Side-chain replacements in a minibinder against a Methanomicrobium flavodoxin family protein

The site on this flavodoxin family protein from Methanomicrobium posed a mixed chemical problem. Its helices and loops presented aromatic rings among hydroxyls, charges and backbone groups, so a 64-residue helical minibinder had to cover nonpolar surface without stranding polar atoms away from water. All structures and binding effects here were computed, and none was measured.

Target sequence: MKVLGISFSPRNGNSQALVEHVLKGAKDAGAETELVRFCDLQVKNCKGCGFCKAPGNGTCSIKDEMQDLYKKIDSADAIVLGAPVYFGRMNAPAYTFIDRLYAMLNPDFSLRISGGKKLAVAVTCGGGPVEDMEKINGYLTTIGGFFGWTGKGLVCERNLMEKDAVLKCADKLKEAEKLGKTLTE

Starting binder sequence: QSREEQLRSRRAAFFKRMARVYANLKKQQGGDLDPEEERAYMDVFMAQARWLQERIEAEEAKLQ

Predicted structure:
């Protein structure tokens, strides 16, 4: 079993720490795990060109590091998506990823990557309400549904004003690890 | 099989697949999707349904 964590944090911050603890829980339960720091990749925004939906085309026209990420997603049995929340929404890199993921749907929305994956969501914010992060989980679960992904849960924490604040939230880190174990079951 | 027939087959498969996606999402939520989730699904569904229909109509016009 392989679990892929994708961190959209520009730093090794709170949301990435939650992703790492979800992966730790999965690894402790016997899974192979990998962390991808999305902001370390050279990935361009979708150009809106329609190439991926034109007849005969099988992927995005942009030949950047998203192409290797498609392969990692294809081979994974579970995905963990983690992002900081700014203004009630995920940060911009998360939406770059989502936009580029549409290239993995054929024009009839059959899949170019394998379906049947499990999805976990790990998000943090400084001062926003928990409801914002719950809505993000609902959104990501809905988007994942187009790819045959099944949402397995959300781990989130608010009032994290310092870079490493979540590391002091032992109960939350344990919650993240429990979510990771759930991905293996 | 003509290009028009292929597109119609793809459109039929698309509708069936989207109905399954919607049913699975409701099952995961234990009920109706909230308005924002519903809108996210419907915007994607309607845009692609329209795109496929436009391609079918373009192929039909070639047969006139």
């Amino acid at each position: 079993m392989k679990v892929l964590g994708i961190s959209f944090s520009p730093r090794n911050g709170n949301s990435q720490a939650l992703v790492e603890h979800v992966l730790k829980g999965a690894k402790d339960a016997g899974a192979e795990t990998e962390l991808v720091r999305f902001c370390d990749l050279q990935v361009k925004n979708c150009k809106g060109c329609g190439f991926c939906k034109a007849p005969g085309n099988g992927t995005c026209s942009i030949k950047d590091e998203m192409q290797d990420l498609y392969k990692k997603i294809d081979s994974a049995d579970a995905i963990v998506l983690g992002a900081p929340v700014y203004f009630g929404r995920m940060n911009a890199p998360a939406y770059t990823f989502i936009d580029r993921l549409y290239a993995m749907l054929n024009p009839d929305f059959s899949l170019r990557i394998s379906g049947g994956k499990k999805l976990a969501v790990a998000v943090t914010c400084g001062g926003g309400p928990v409801e914002d992060m719950e809505k993000i989980n609902g959104y990501l679960t809905t988007i994942g549904g187009f790819f045959g992904w099944t949402g397995k849960g959300l781990v989130c924490e608010r009032n994290l004003m310092e870079k490493d604040a979540v590391l002091k939230c032992a109960d939350k880190l344990k919650e993240a690890e429990k979510l990771g174990k759930t991905l293996t079951e | 099989q003509s290009r028009e027939e292929q597109l119609r087959s793809r459109r039929a498969a698309f509708f069936k697949r989207m109905a399954r996606v919607y049913a699975n999402l409701k099952k995961q939520q234990g009920g109706d999707l909230d308005p924002e989730e519903e809108r996210a699904y419907m915007d994607v569904f309607m845009a692609q349904a329209r795109w496929l229909q436009e391609r079918i109509e373009a192929e039909e016009a070639k047969l006139q």

Each candidate was built on and compared with the baseline, the best design up to that point.

A40T replaced an alanine in binder helix 2 that only grazed target Tyr139 and Thr142. Next to the baseline, the variant was predicted to bind far better, and it became the new baseline. Thr40 rested against both residues and target Ile143, while binder Arg10 gained contact with target Pro107. The slightly larger, branched side chain probably filled a gap.

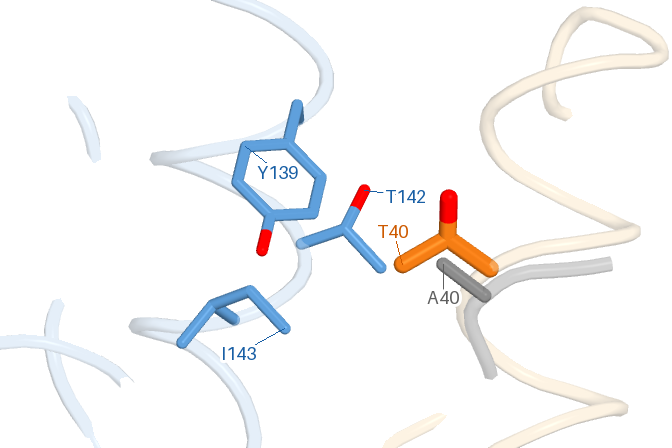
A40T beside target Tyr139, Thr142 and Ile143, with the old side chain gray, the new one orange and target residues blue. Dashes in these pictures mark polar contacts in a single prediction; a bond that most other predictions lack is treated as absent in the text.

R10H+L25F changed two helix 1 residues: Arg10, which touched target Pro107, and Leu25, which touched target Thr142. The pair made a far looser predicted binder and was dropped. His10 only brushed target Pro107 and Asp108, while Phe25 spread over Thr142, Gly145 and Phe146. Binder Gln28 lost its hydrogen bond to the target's Gly151 backbone. Neither replacement could be blamed separately.

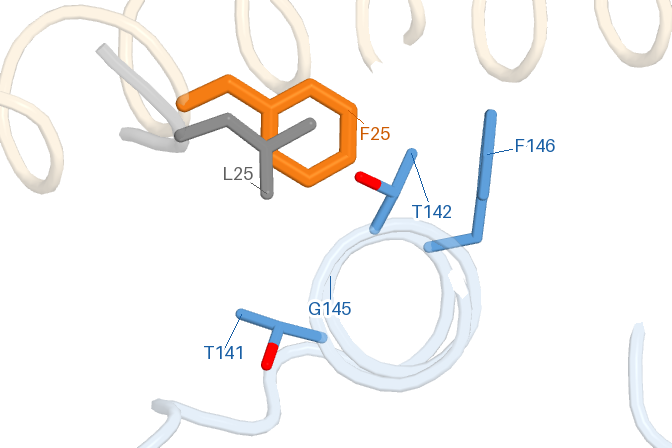
L25F with target Thr141, Thr142, Gly145 and Phe146.

V44W enlarged a helix 2 valine seated against target Phe109 and Phe146. Modelled engagement of the target waned sharply, and valine stayed. The variant could not be placed reliably on the target, so its contacts were unknown. The indole was plausibly too large for the space beside the two rings.

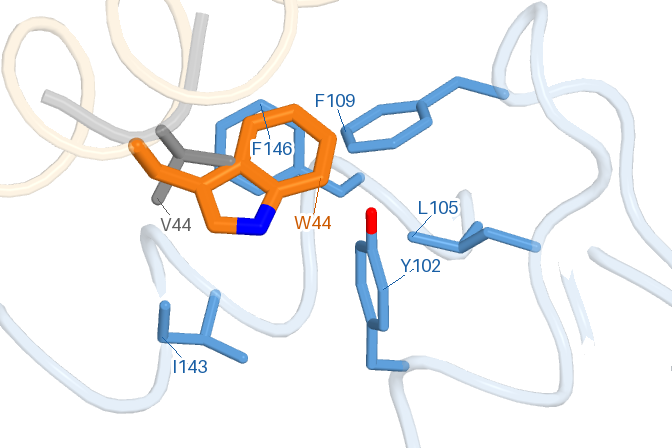
V44W laid onto the earlier design's pose, with target Tyr102, Phe109, Ile143 and Phe146.

R17Y removed a helix 1 arginine that formed a salt bridge with target Asp108, hydrogen-bonded to its backbone, and lay against Phe109 and Ser110. The variant was predicted to bind far worse than the baseline and was set aside. No dependable binding geometry emerged. Tyrosine presumably could not substitute for arginine's positive charge and flexible reach along this loop.

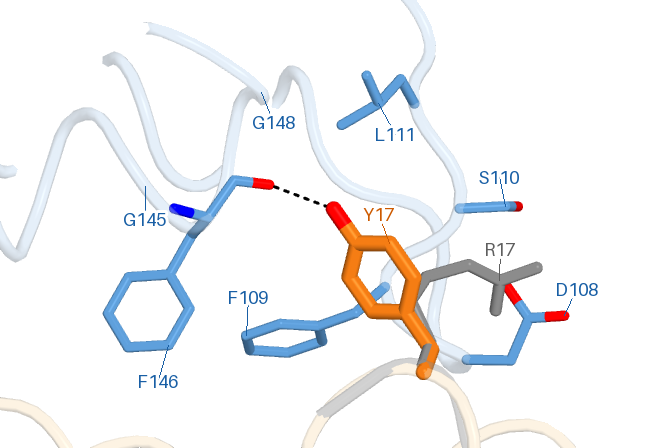
R17Y with target Asp108, Phe109, Ser110 and Phe146.

R10Q replaced the helix 1 arginine touching target Pro107. It made a tighter predicted binder and was carried forward. Gln10 kept the proline contact, while binder Arg3 and Ala13 picked up target Pro55 and Asp108, respectively. A shorter, uncharged side chain may have let the helix settle more favorably.

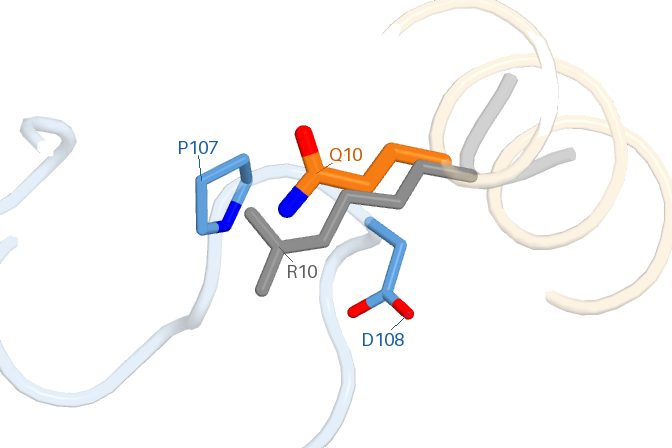
R10Q with target Pro107 and Asp108.

E37S shortened a helix 2 glutamate lying against target Gly138. Predicted engagement persisted essentially unchanged, so the baseline stood. Ser37 formed a hydrogen bond with target Thr142, which perhaps only compensated for the lost contact and the cost of taking both hydroxyls from water.

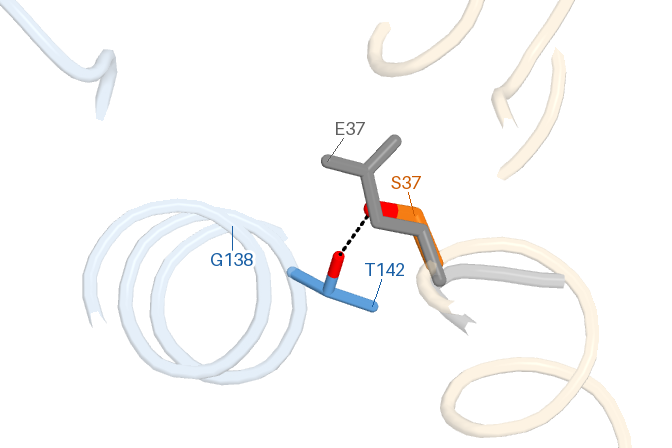
E37S with target Gly138 and Thr142.

D32S altered a binder loop aspartate that had no stable target contact. The variant was predicted to bind about as well as the baseline and was not retained. Ser32 also stayed clear of the target, suggesting that the charge here mattered little.

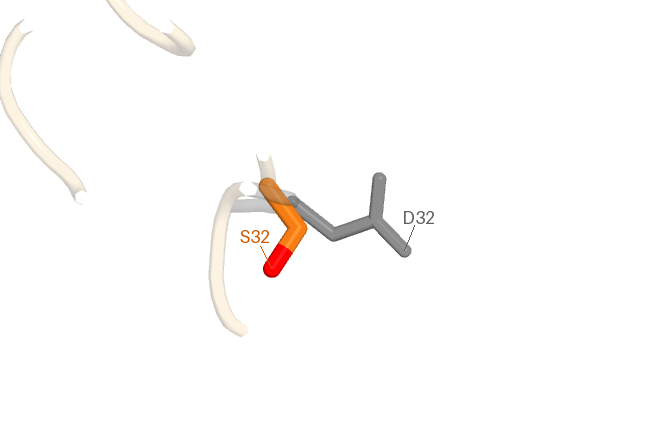
D32S, with no target residue close enough to be drawn.

E37S+F45M combined two helix 2 replacements, at Glu37, which touched target Gly138, and Phe45, which made no persistent contact. The pair gave a tighter predicted binder, and both entered the baseline. Ser37 again hydrogen-bonded to target Thr142, Met45 remained off the target, and binder Gln48 gained packing against target Tyr102. Since E37S alone had been neutral, the gain appeared to need Met45, by itself or together with Ser37, possibly through a shift in the binder's own packing.

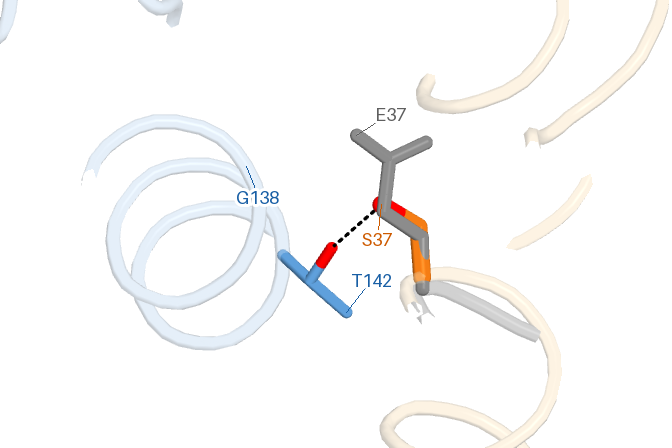
E37S from the paired candidate, with target Gly138 and Thr142.

L25S put a small polar residue in place of the helix 1 leucine on target Thr142. Computed engagement waned, and leucine was kept. Ser25 made no lasting contact, and the hydrogen bond from binder Gln28 to the target's Gly151 backbone disappeared. That bond had also vanished in the Phe25 candidate, suggesting that leucine's shape helped position this end of the helix.

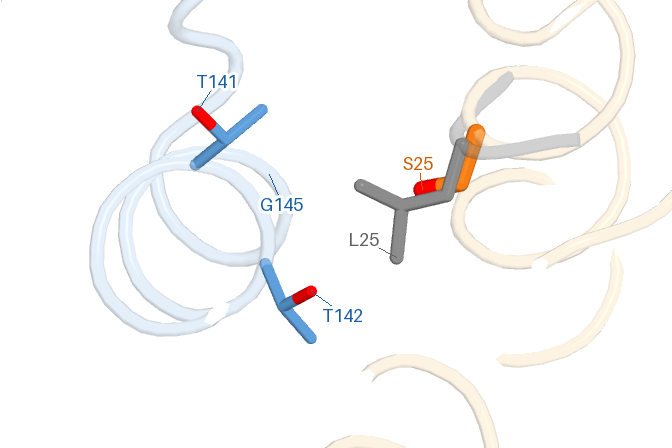
L25S with target Thr141, Thr142 and Gly145.

F14Q exchanged the helix 1 ring resting on target Asp108 and Phe109 for an amide. The variant was predicted to bind far worse than the baseline and was discarded. Gln14 kept both neighbors and added a hydrogen bond to the target's Pro107 backbone, but binder Gln48 lost its own bond to that backbone. Binder Ser37 lost its bond to target Thr142, and binder Leu52 left Pro107. The new polar contact apparently could not repay the lost aromatic surface and these disturbances.

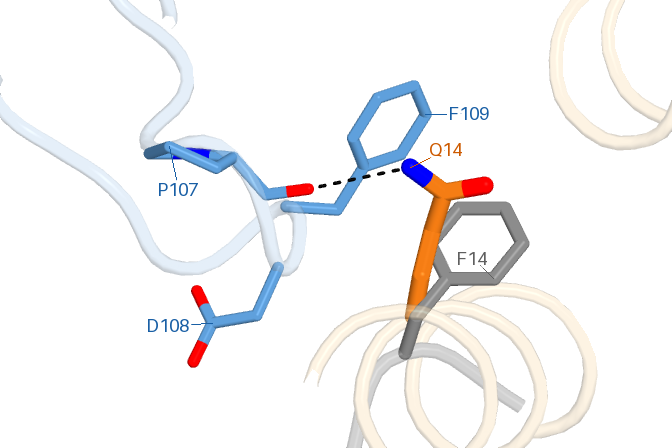
F14Q with target Pro107, Asp108 and Phe109.

T40M lengthened the helix 2 residue then touching target Tyr139 and Thr142. It made a much looser predicted binder, so threonine remained. Met40 reached both residues and target Ile143, but binder Glu36 lost its salt bridge to target Lys135, and binder Gln10 left target Pro107. With alanine also inferior, the position seemed to suit an intermediate size.

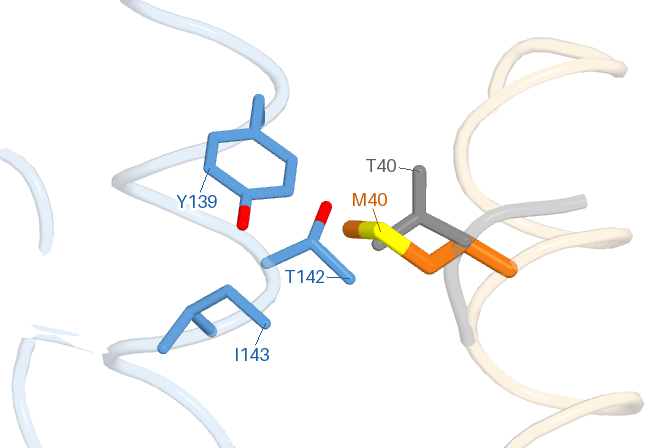
T40M with target Tyr139, Thr142 and Ile143.

Q48R replaced a helix 2 glutamine that lay against target Tyr102 and Phe109 and hydrogen-bonded to Tyr102 and the Pro107 backbone. Modelled engagement fell steeply, and the baseline held. Arg48 kept the backbone bond and Phe109 contact, but lost Tyr102 and met target Lys53. Binder Trp51 left that lysine, and binder Gln10 and Leu52 left Pro107. Extra length and neighboring positive charges were plausible causes.

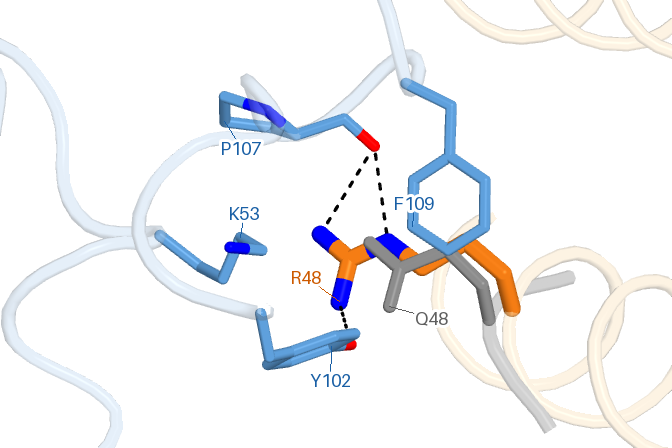
Q48R with target Lys53, Tyr102, Pro107 and Phe109.

Q10V placed a branched hydrocarbon where the helix 1 glutamine touched target Pro107. The variant and baseline were predicted to bind about equally well, and glutamine stayed. Val10 contacted target Pro107 and Asp108, while binder Leu52 lost the proline. The amide therefore seemed dispensable.

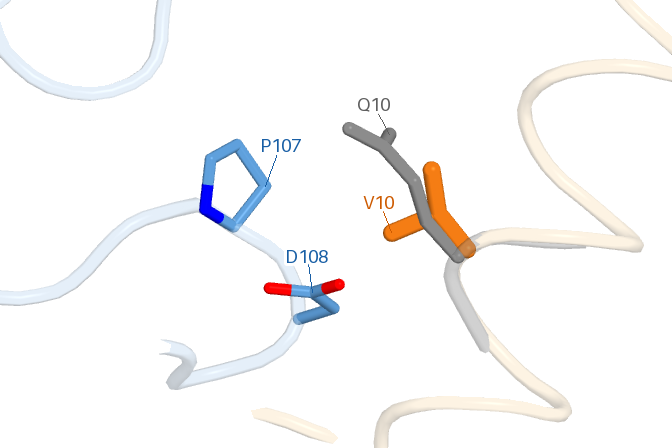
Q10V with target Pro107 and Asp108.

F14L+Y41T removed two binder rings: Phe14 in helix 1, against target Asp108 and Phe109, and Tyr41 in helix 2, against target Phe146. The result was a far looser predicted binder, which was not kept. Leu14 and Thr41 retained those partners, but binder Glu36 separated from target Lys135 and binder Thr40 from target Tyr139. Smaller side chains may have covered the target's rings less fully, although their individual effects were unresolved.

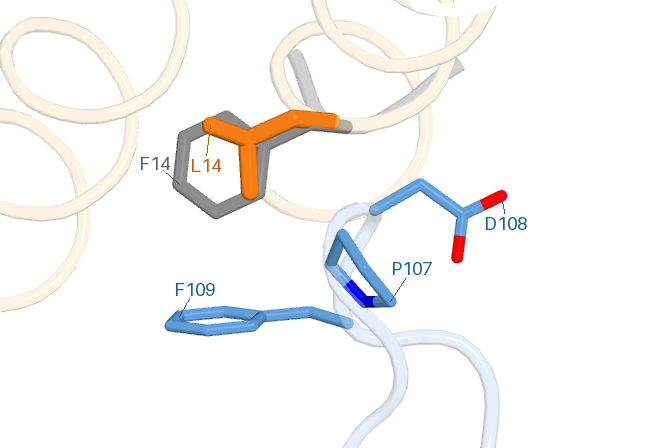
F14L with target Pro107, Asp108 and Phe109.

L52S trimmed the helix 2 leucine leaning on target Pro107. Predicted engagement waned greatly, and leucine remained. Ser52 had no consistent target contact. Binder Gln10 also lost Pro107, binder Gln48 its packing with target Tyr102, and binder Glu36 its salt bridge to target Lys135. Nonpolar cover over the proline probably steadied the wider interface.

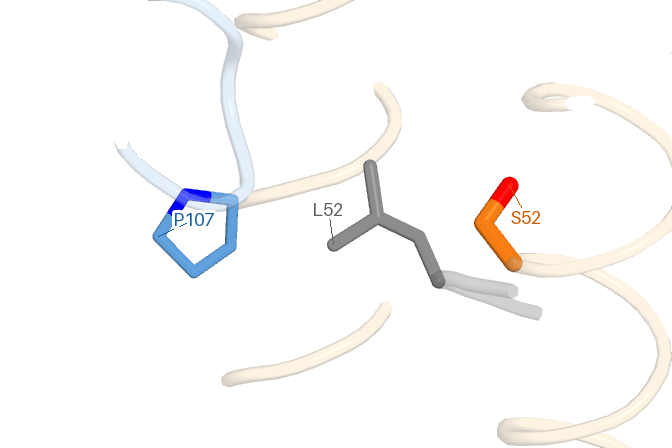
L52S with target Pro107.

Q10I substituted isoleucine for the helix 1 glutamine on target Pro107. Predicted binding was about level with the baseline, which was retained. Like valine, Ile10 touched target Pro107 and Asp108 while binder Leu52 lost the proline. The similarity of three uncharged residues suggested that R10Q had helped mainly by removing arginine's charge or length.

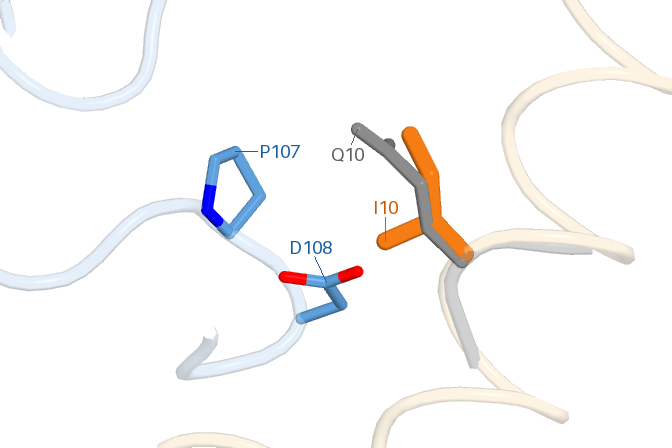
Q10I with target Pro107 and Asp108.

L52K introduced a charge in helix 2 where leucine covered target Pro107. It made a looser predicted binder and was dropped. Lys52 hydrogen-bonded to the proline's backbone, while binder Gln48 lost its bond there and binder Glu36 lost its salt bridge to target Lys135. Lysine may have competed with Gln48, though its ability to reach the target perhaps made it less costly than serine.

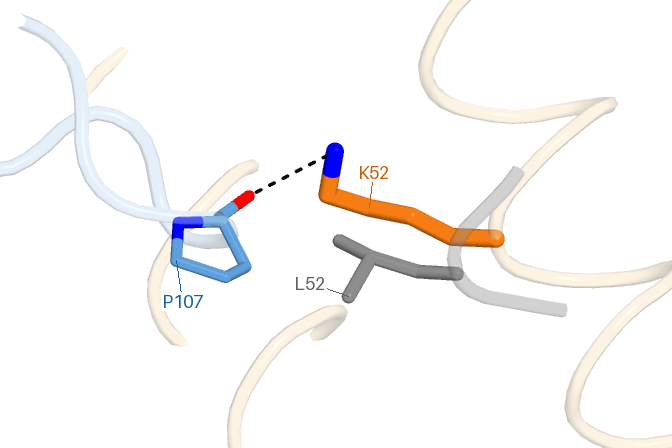
L52K with target Pro107.

E54D shortened a helix 2 glutamate with no sustained target contact. Computed engagement persisted nearly unchanged, and glutamate was kept. Asp54 likewise stayed off the target, and preserving the charge probably left little to disturb.

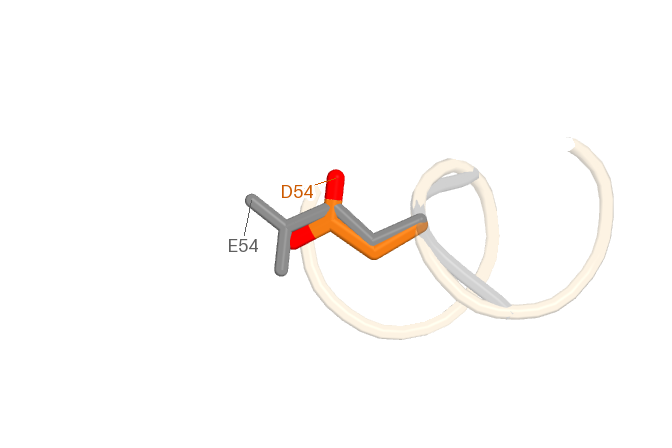
E54D, with no target residue close enough to be drawn.

The best design overall was A40T+R10Q+E37S+F45M, which had a confidently modelled interface and was predicted to bind far better than the start.

Final binder sequence: QSREEQLRSQRAAFFKRMARVYANLKKQQGGDLDPESERTYMDVMMAQARWLQERIEAEEAKLQ

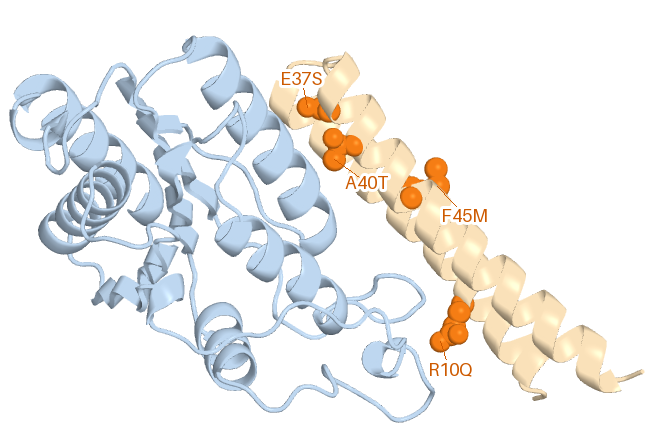
The whole final complex, with the target pale blue, the binder pale orange and side chains that differ from the start as orange spheres.

The predictions favored a binder that covered target Phe109 and Phe146 with Phe14, Met18, Val21, Tyr41 and a compact Val44, although Met18 and Val21 were never varied and Tyr41 never alone. Along the target helix bearing Tyr139 and Thr142, they favored threonine at binder position 40 and leucine at 25. At the target loop from Pro107 to Ser110, they favored nonpolar Leu52, neutral hydrogen-bonding Gln48 and Arg17 on the binder, though that arginine's early salt bridge was absent from the final model. Binder position 10 accepted glutamine, valine or isoleucine, Met45 helped in the presence of Ser37, and positions 32 and 54 tolerated the replacements tried.

The changes to avoid, by these predictions, were large side chains at binder positions 40 and 44, positive charge at 10, 48 and 52, tyrosine at 17, and polar substitutes for the hydrophobic residues at 14, 25 and 52. An added hydrogen bond or contact did not by itself ensure better predicted binding, particularly when existing contacts were lost in exchange.